The target was the eIF-4F 25 kDa subunit: MYIDCFDYGCRGYRIFSSVEQFWAYYCHLTRPSDLTTHSDIHIFRDGIKPMWEDPANKNGGKWIVRFRKGLASRCWENLLLAMVGEQFMVGEEICGAVISVRFQEDIISVWNRTAQDSYTTTRIRDTLRRVLGVPHNTVMEYKTHNESLKIFIQLFHYSFCVIV

The starting minibinder: DNLKKAVKIFRKLLSILSKFSHSSKRLKYLIKKFISKVDEIEDSGSVSKKIEEEMEKIFNEIVKELKKSGPFQDDDFQDELEKLYKEVQ

Predicted structure:
């Protein structure tokens, strides 16, 4: 597992292979609640880039949960502990997680290898809801990583079709 | 007017791309090239076969660059695209 933090254009990068190493490093990180807007923190399995083109991610997707400002930092810490503690029980399907600090909200995402495996994605969703400690009615959205590319291509082609 | 509708959608799409192009000088360049083509068709009121082919070439280069850079992984980029997609549906 490694963590990669983008704050003020600065990048913090650390690999860890144990709960003890993780905790030793994490206690020195800036919490999401203290980061500036447009900051991201990534925690990923070692050898997986936080990009959809990585072989582990290209057929995958992510669960997305949005939080009002001030609510995500504790949820993020609970998620990190659950990931390091292997609480999702889905084998190698968890690729990593991202928290994105934005102006009006914070976003937590959990990435998995196989978007089409509904059993696995459902297990991830249910575990994520429990781990984050969010109300049962909290909206959780699943998106495949290539969905943005598909939408972009569709918008472009639609514009050309309208010209005719 | 179908041309005005298309120009409007192109400009919205390019605006989204510009917001998320900070990490790539090549993407910024490609966006500027595409804007120039959109300006050309807006000013002339028509789209020649040559311009259409040039815009498709630039679009394919933009897609290639987006696959290399981070915007497709950005939740805000995805949200902006989805918002625009819903608007035109």
């Amino acid at each position: 597992m490694y963590i990669d933090c983008f704050d003020y254009g600065c990048r913090g990068y650390r690999i860890f292979s144990s709960v003890e190493q993780f905790w030793a490093y994490y206690c020195h990180l800036t919490r999401p609640s203290d980061l500036t807007t447009h900051s991201d923190i990534h925690i990923f399995r070692d050898g997986i880039k936080p990009m959809w083109e990585d072989p582990a991610n290209k057929n995958g997707g992510k669960w997305i949960v949005r939080f009002r400002k001030g609510l995500a930092s504790r949820c993020w810490e609970n998620l990190l502990l659950a990931m390091v503690g292997e609480q999702f029980m889905v084998g190698e399907e968890i690729c990593g997680a991202v928290i994105s600090v934005r102006f009006q909200e914070d976003i937590i995402s959990v990435w998995n290898r196989t978007a089409q495996d509904s059993y696995t994605t459902t297990r991830i969703r249910d575990t994520l809801r429990r781990v984050l400690g969010v109300p049962h009615n909290t909206v959780m959205e699943y998106k495949t990583h290539n969905e943005s590319l598909k939408i972009f291509i569709q918008l472009f082609h639609y514009s050309f079709c309208v010209i005719v | 007017d179908n041309l005005k509708k298309a120009v409007k959608i192109f400009r919205k799409l390019l605006s989204i791309l510009s917001k998320f192009s900070h990490s790539s000088k090549r993407l910024k360049y490609l966006i500027k090239k595409f804007i120039s083509k959109v300006d050309e068709i807006e000013d002339s009121g028509s789209v020649s076969k040559k311009i259409e082919e040039e815009m498709e070439k630039i679009f394919n280069e933009i897609v290639k660059e987006l696959k290399k850079s981070g915007p497709f992984q950005d939740d805000d980029f995805q949200d902006e695209l989805e918002k625009l997609y819903k608007e035109v549906q």

All structures and binding effects described here were computed, and none was measured.

## Step 1: Glu82 to Lys

Binder Glu82, in helix 4, formed a salt bridge with target Lys143, touched Ile151 and sat near the like-charged Glu141. Replacing it with Lys left an equally good binder in the prediction, so the starting design stayed. Lys82 kept only the Ile151 contact. Relief of the repulsion may have offset the loss of this salt bridge and of another between binder Asp76 and target Arg102.

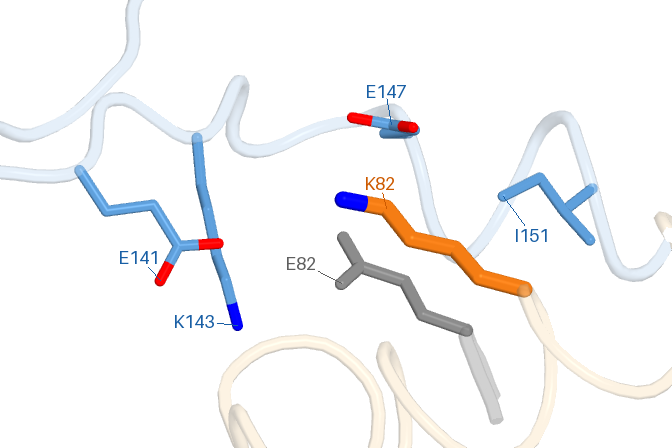
Glu82 to Lys, with the old side chain gray, the new one orange, and target Glu141, Lys143, Glu147 and Ile151 blue. Throughout, dashed lines are the polar contacts of just the one model drawn; the description keeps to bonds found in a majority of the models.

## Step 2: Ile9 to Met

Binder Ile9, in helix 1, rested against target Tyr158. Our calculations indicated that Met here was neutral toward complex formation, and it was not kept. Met9 only grazed target Leu155, Tyr158 and Ser159, suggesting that close packing at this position mattered little.

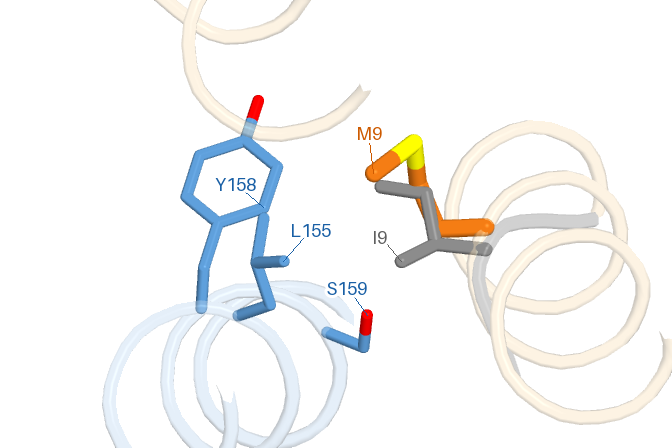
Ile9 to Met, beside target Leu155, Tyr158 and Ser159.

## Step 3: Val63 to Ile

Binder Val63, in helix 3, touched target Phe152. Computed binding with Ile was essentially unaltered, so Val stayed. The longer side chain also reached target Leu149 and Ile153, but neighboring binder residues already contacted both, which may explain why it added so little.

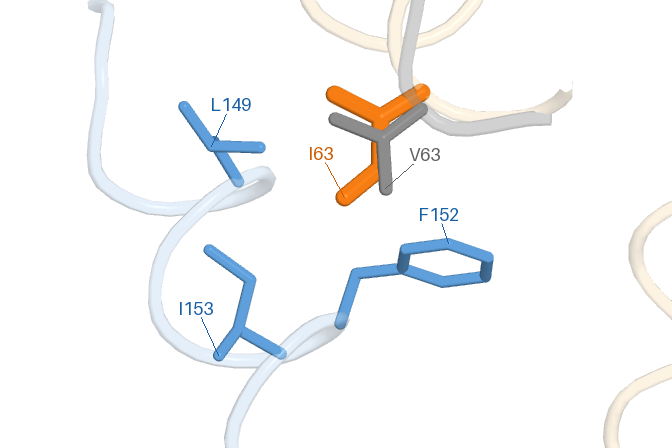
Val63 to Ile, with target Leu149, Phe152 and Ile153.

## Step 4: Asp79 to Ser

Binder Asp79, in helix 4, made salt bridges with target Arg66 and Lys143. The prediction flagged Ser as probably indistinguishable from the best design so far, and it was dropped. Ser79 lost both bridges and merely brushed Arg66. Charged groups give up favorable interactions with water when they pair, so these bridges may have been worth little overall.

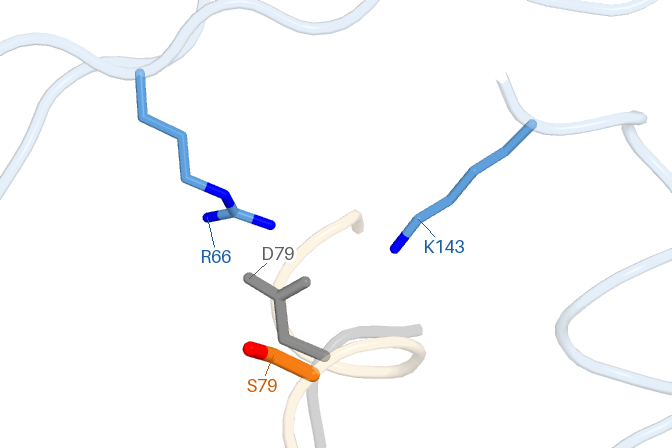
Asp79 to Ser, with target Arg66 and Lys143.

## Step 5: Val47 to Trp

Val47, in a binder loop, lay against target Ile163. With Trp in its place, the modelled interface became neither stronger nor weaker, and Val was retained. Trp47 kept Ile163 and added target Phe160. Binder Phe10, Glu52 and Met55 already touched that ring, perhaps leaving little surface to bury.

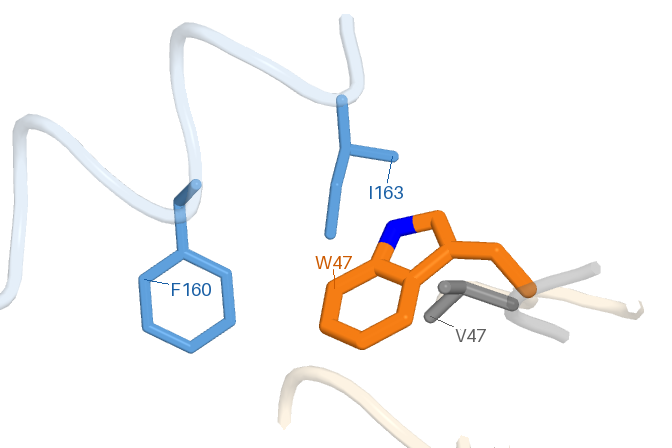
Val47 to Trp, near target Phe160 and Ile163.

## Step 6: Glu56 to Lys

Binder Glu56, in helix 3, had only glancing contact with target Phe156 and Phe160. Reversing its charge left the design an equally good predicted binder, so the replacement was not adopted. Lys56 leaned on Phe160 but found no charged partner, which probably made the sign of the charge unimportant here.

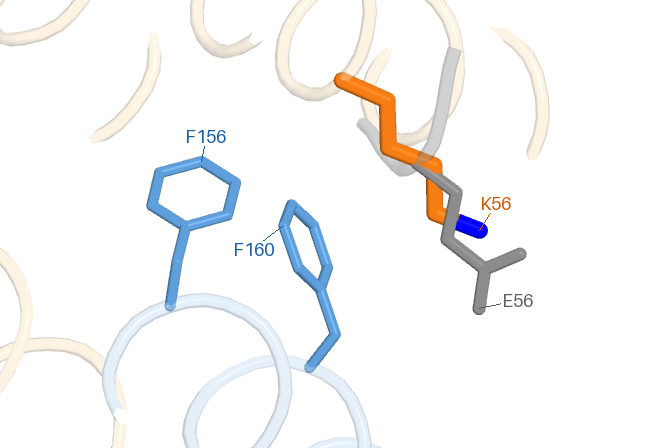
Glu56 to Lys, with target Phe156 and Phe160.

## Step 7: Phe10 to Leu, Leu81 to Asn and Glu82 to Arg

Binder Phe10, in helix 1, contacted target Phe156, Ser159, Phe160 and Ile163. In helix 4, Leu81 touched target Ser148 and Phe152, while Glu82 paired with target Lys143 and touched Ile151. Our calculations indicated that the three replacements together were neutral toward complex formation, and none was kept.

Leu10 retained only Ser159, Asn81 met target Phe152 and Leu155, and Arg82 hardly reached Ile151. New contacts from binder Ile9 to Ser159 and binder Phe77 to Phe152 may have compensated, though the individual effects could not be separated.

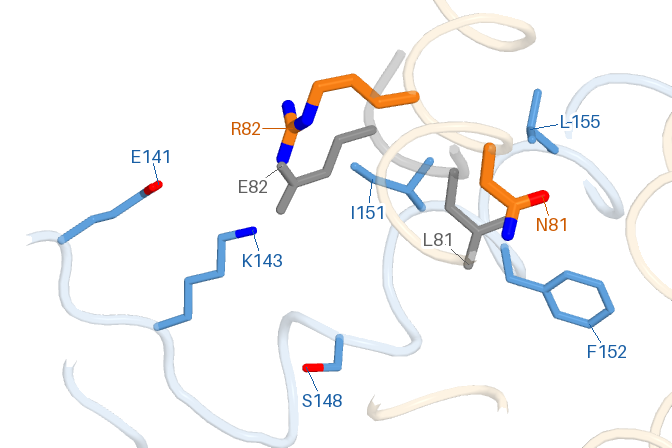
Leu81 to Asn and Glu82 to Arg, with target Glu141, Lys143, Ser148, Ile151, Phe152 and Leu155.

## Step 8: Gln73 to Met

Binder Gln73, in the loop before helix 4, touched target Met51 and Trp111 and made a backbone hydrogen bond to Lys62. Computed binding with Met was far tighter, and this became the best design so far.

Met73 kept those interactions and added target Trp52, Asn57 and His145. A flexible, nonpolar thioether probably suited this tryptophan-lined site better than an amide that must shed water to enter. Hydrogen bonds also appeared between the backbones of binder Lys67 and target Glu53, and from binder Gln78 and the Phe72 backbone to target Ser148.

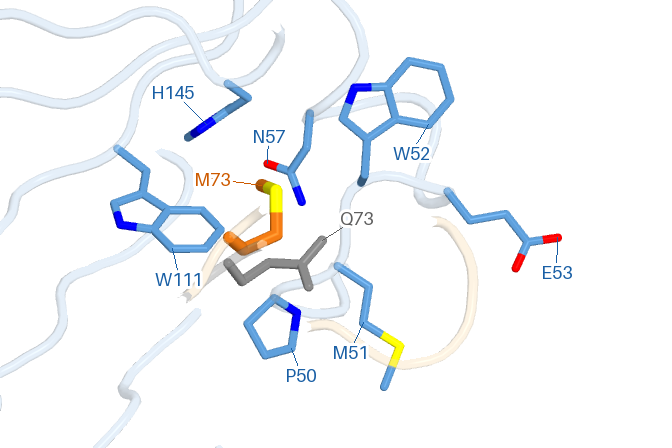
Gln73 to Met, among target Pro50, Met51, Trp52, Glu53, Asn57, Trp111 and His145.

## Step 9: Ala6 to Arg, Lys67 to Phe and Tyr85 to Val

Binder Ala6, in helix 1, touched target Val162 and Ile163. Lys67, in helix 3, lay against target Trp52 and Leu149 and made the backbone bond to Glu53. Tyr85, in helix 4, covered target Ile151, Gln154 and Leu155. The prediction flagged the combination as probably far looser than the best design so far, and it was discarded.

No reliable bound arrangement emerged, so there were no new contacts to interpret. Crowding by Arg6 or lost packing at Val85 were plausible causes, but no single replacement could be blamed.

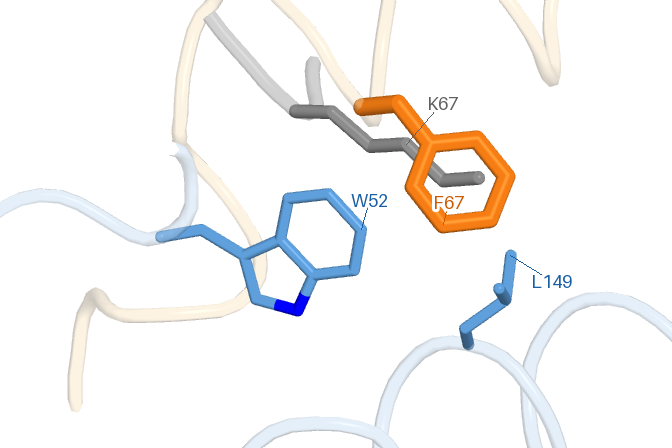
Lys67 to Phe, with target Trp52 and Leu149.

## Step 10: Gln78 to Glu

Binder Gln78, in helix 4, touched and hydrogen-bonded to target Ser148. With Glu there, the modelled interface became much weaker, so Gln stayed.

Glu78 kept the hydrogen bond and even gained salt bridges with target Lys62 and Lys143. However, the backbone bonds made by binder Lys67 and Phe72 disappeared, as did the contact of Lys67 with target Trp52. Accommodating the charge may have disturbed the neighboring loop, costing more than the bridges returned.

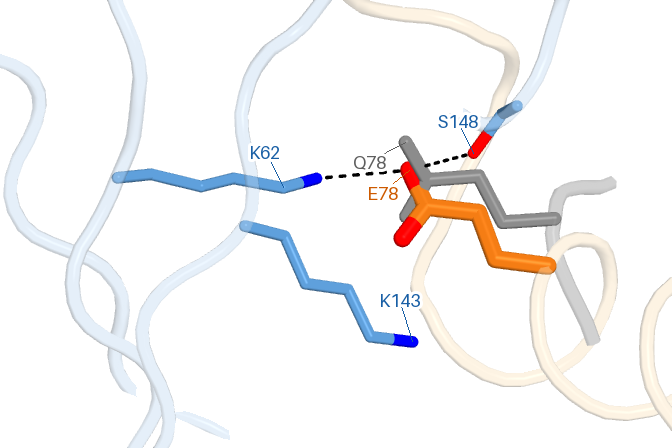
Gln78 to Glu, with target Lys62, Lys143 and Ser148.

## Step 11: Lys68 to Tyr

Binder Lys68, in helix 3, rested on target Glu53. Tyr left the design a weaker predicted binder and was rejected. The ring scarcely reached Glu53, and binder Lys67 lost its backbone bond to that residue. A flexible, positive side chain probably fitted better beside this acidic spot.

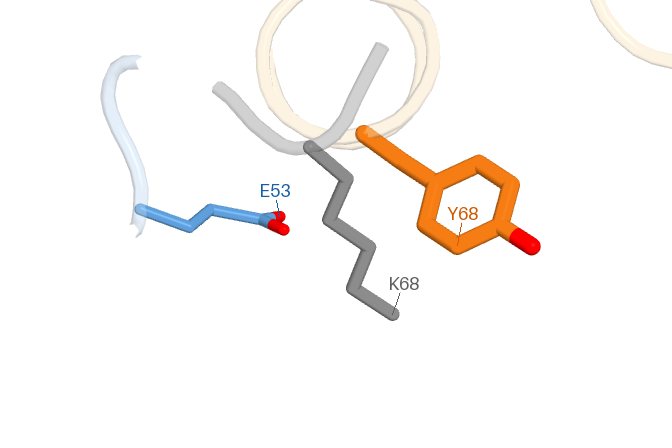
Lys68 to Tyr, beside target Glu53.

## Step 12: Leu66 to Gly

Binder Leu66, in helix 3, helped surround target Phe152. Our calculations indicated that removing its side chain was neutral toward complex formation, and Leu remained. Gly66 made no lasting target contact, but binder Phe77 now met Phe152 and may have filled in.

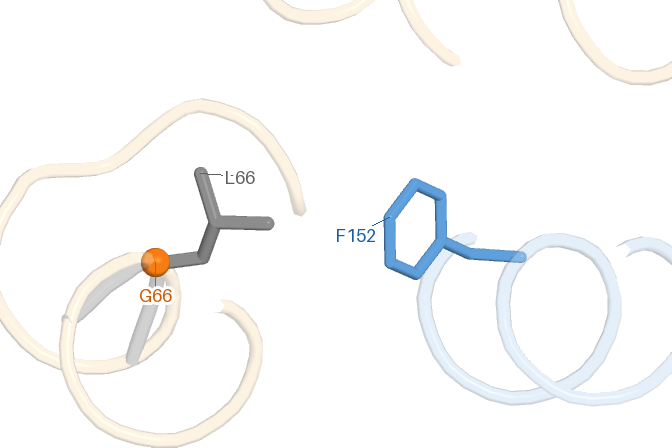
Leu66 to Gly, beside target Phe152.

## Step 13: Asp76 to Phe

Binder Asp76, in helix 4, lay against target Arg102 and formed a salt bridge with it. Computed binding with Phe was far tighter, so it joined Met73 in the best design so far.

Phe76 still touched Arg102 and also reached target Ser100, Glu105 and Ile107, while binder Gln78 gained a hydrogen bond to target Lys62. Aromatic rings can pack well against both arginine and aliphatic side chains, and covering this patch was probably worth more than the ion pair.

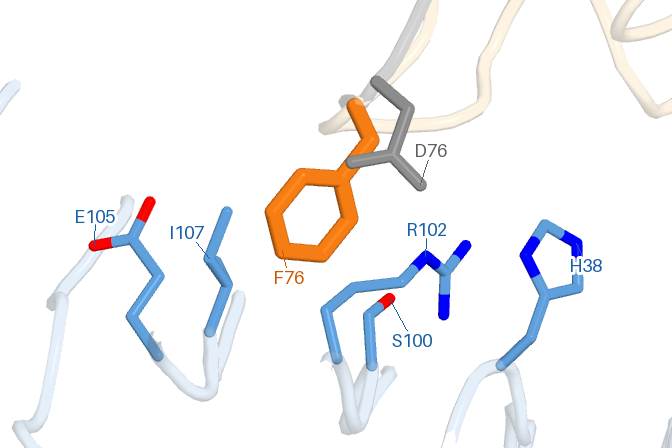
Asp76 to Phe, with target His38, Ser100, Arg102, Glu105 and Ile107.

## Step 14: Glu82 to Lys

In the design carrying Met73 and Phe76, binder Glu82 still bridged to target Lys143 near Glu141. The prediction flagged Lys as probably looser than the best design so far, and Glu stayed.

Lys82 formed salt bridges with target Glu141 and Glu147 but sat close to the positive Lys143. That repulsion, not seen when the same replacement was neutral in step 1, may have tipped the balance. The effect apparently depended on the surrounding design.

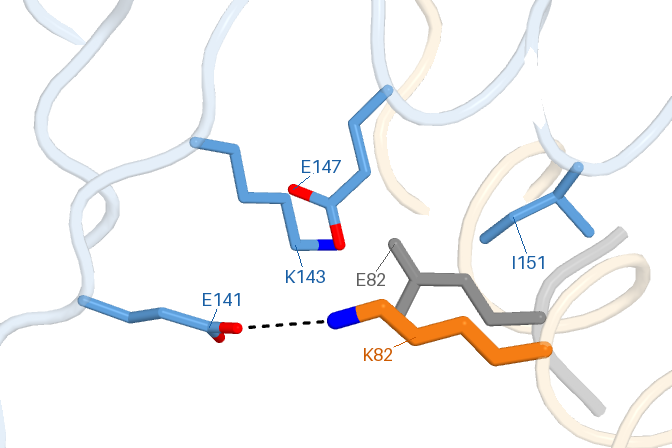
Glu82 to Lys, with target Glu141, Lys143, Glu147 and Ile151.

## Step 15: Leu13 to Ile, Ser21 to Ala and Phe72 to Leu

Binder Leu13, in helix 1, touched target Phe152. In the binder's loops, Ser21 had no stable target contact and Phe72 met target Trp52, Ser148 and Leu149. Under these replacements, the modelled interface became stronger, and all three were kept.

Ile13 shifted to target Leu155 and Phe156, Ala21 still had no steady partner, and Leu72 preserved the contacts of Phe72. A better hydrophobic fit was a possible reason, but the gain could only be assigned to the group.

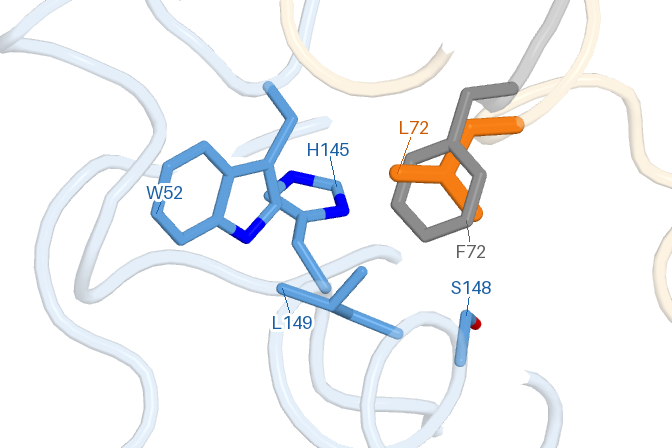
Phe72 to Leu, with target Trp52, His145, Ser148 and Leu149.

## What the predictions favored

The best design overall carried Ile13, Ala21, Leu72, Met73 and Phe76, and was predicted to bind far better than the start: DNLKKAVKIFRKILSILSKFAHSSKRLKYLIKKFISKVDEIEDSGSVSKKIEEEMEKIFNEIVKELKKSGPLMDDFFQDELEKLYKEVQ

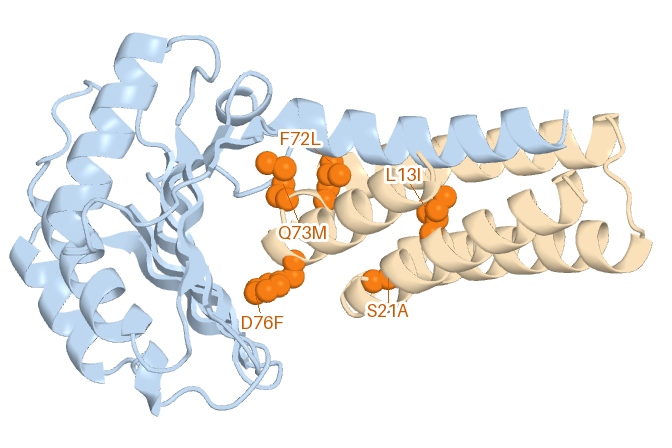
The final complex, with the target pale blue, the binder pale orange and the changed side chains as orange spheres.

The predictions most clearly favored nonpolar side chains at two initially polar binder positions: Met at 73, against target Trp52 and Trp111, and Phe at 76, against target Arg102 and Ile107. Hydrophobic binder residues, including Phe10, Ile13, Phe59, Val63 and Tyr85, covered the target helix from Leu149 to Ile163. Extra bulk at binder positions 47 and 63 brought no benefit, while trimming position 66 was tolerated.

The predictions also favored keeping neutral Gln at 78, Lys at 68 and, in the improved design, Glu at 82, along with the backbone bond between binder Lys67 and target Glu53. They argued against combining Arg6, Phe67 and Val85, and against adding salt bridges for their own sake, since the new ones at 78 and 82 both accompanied weaker predicted binding.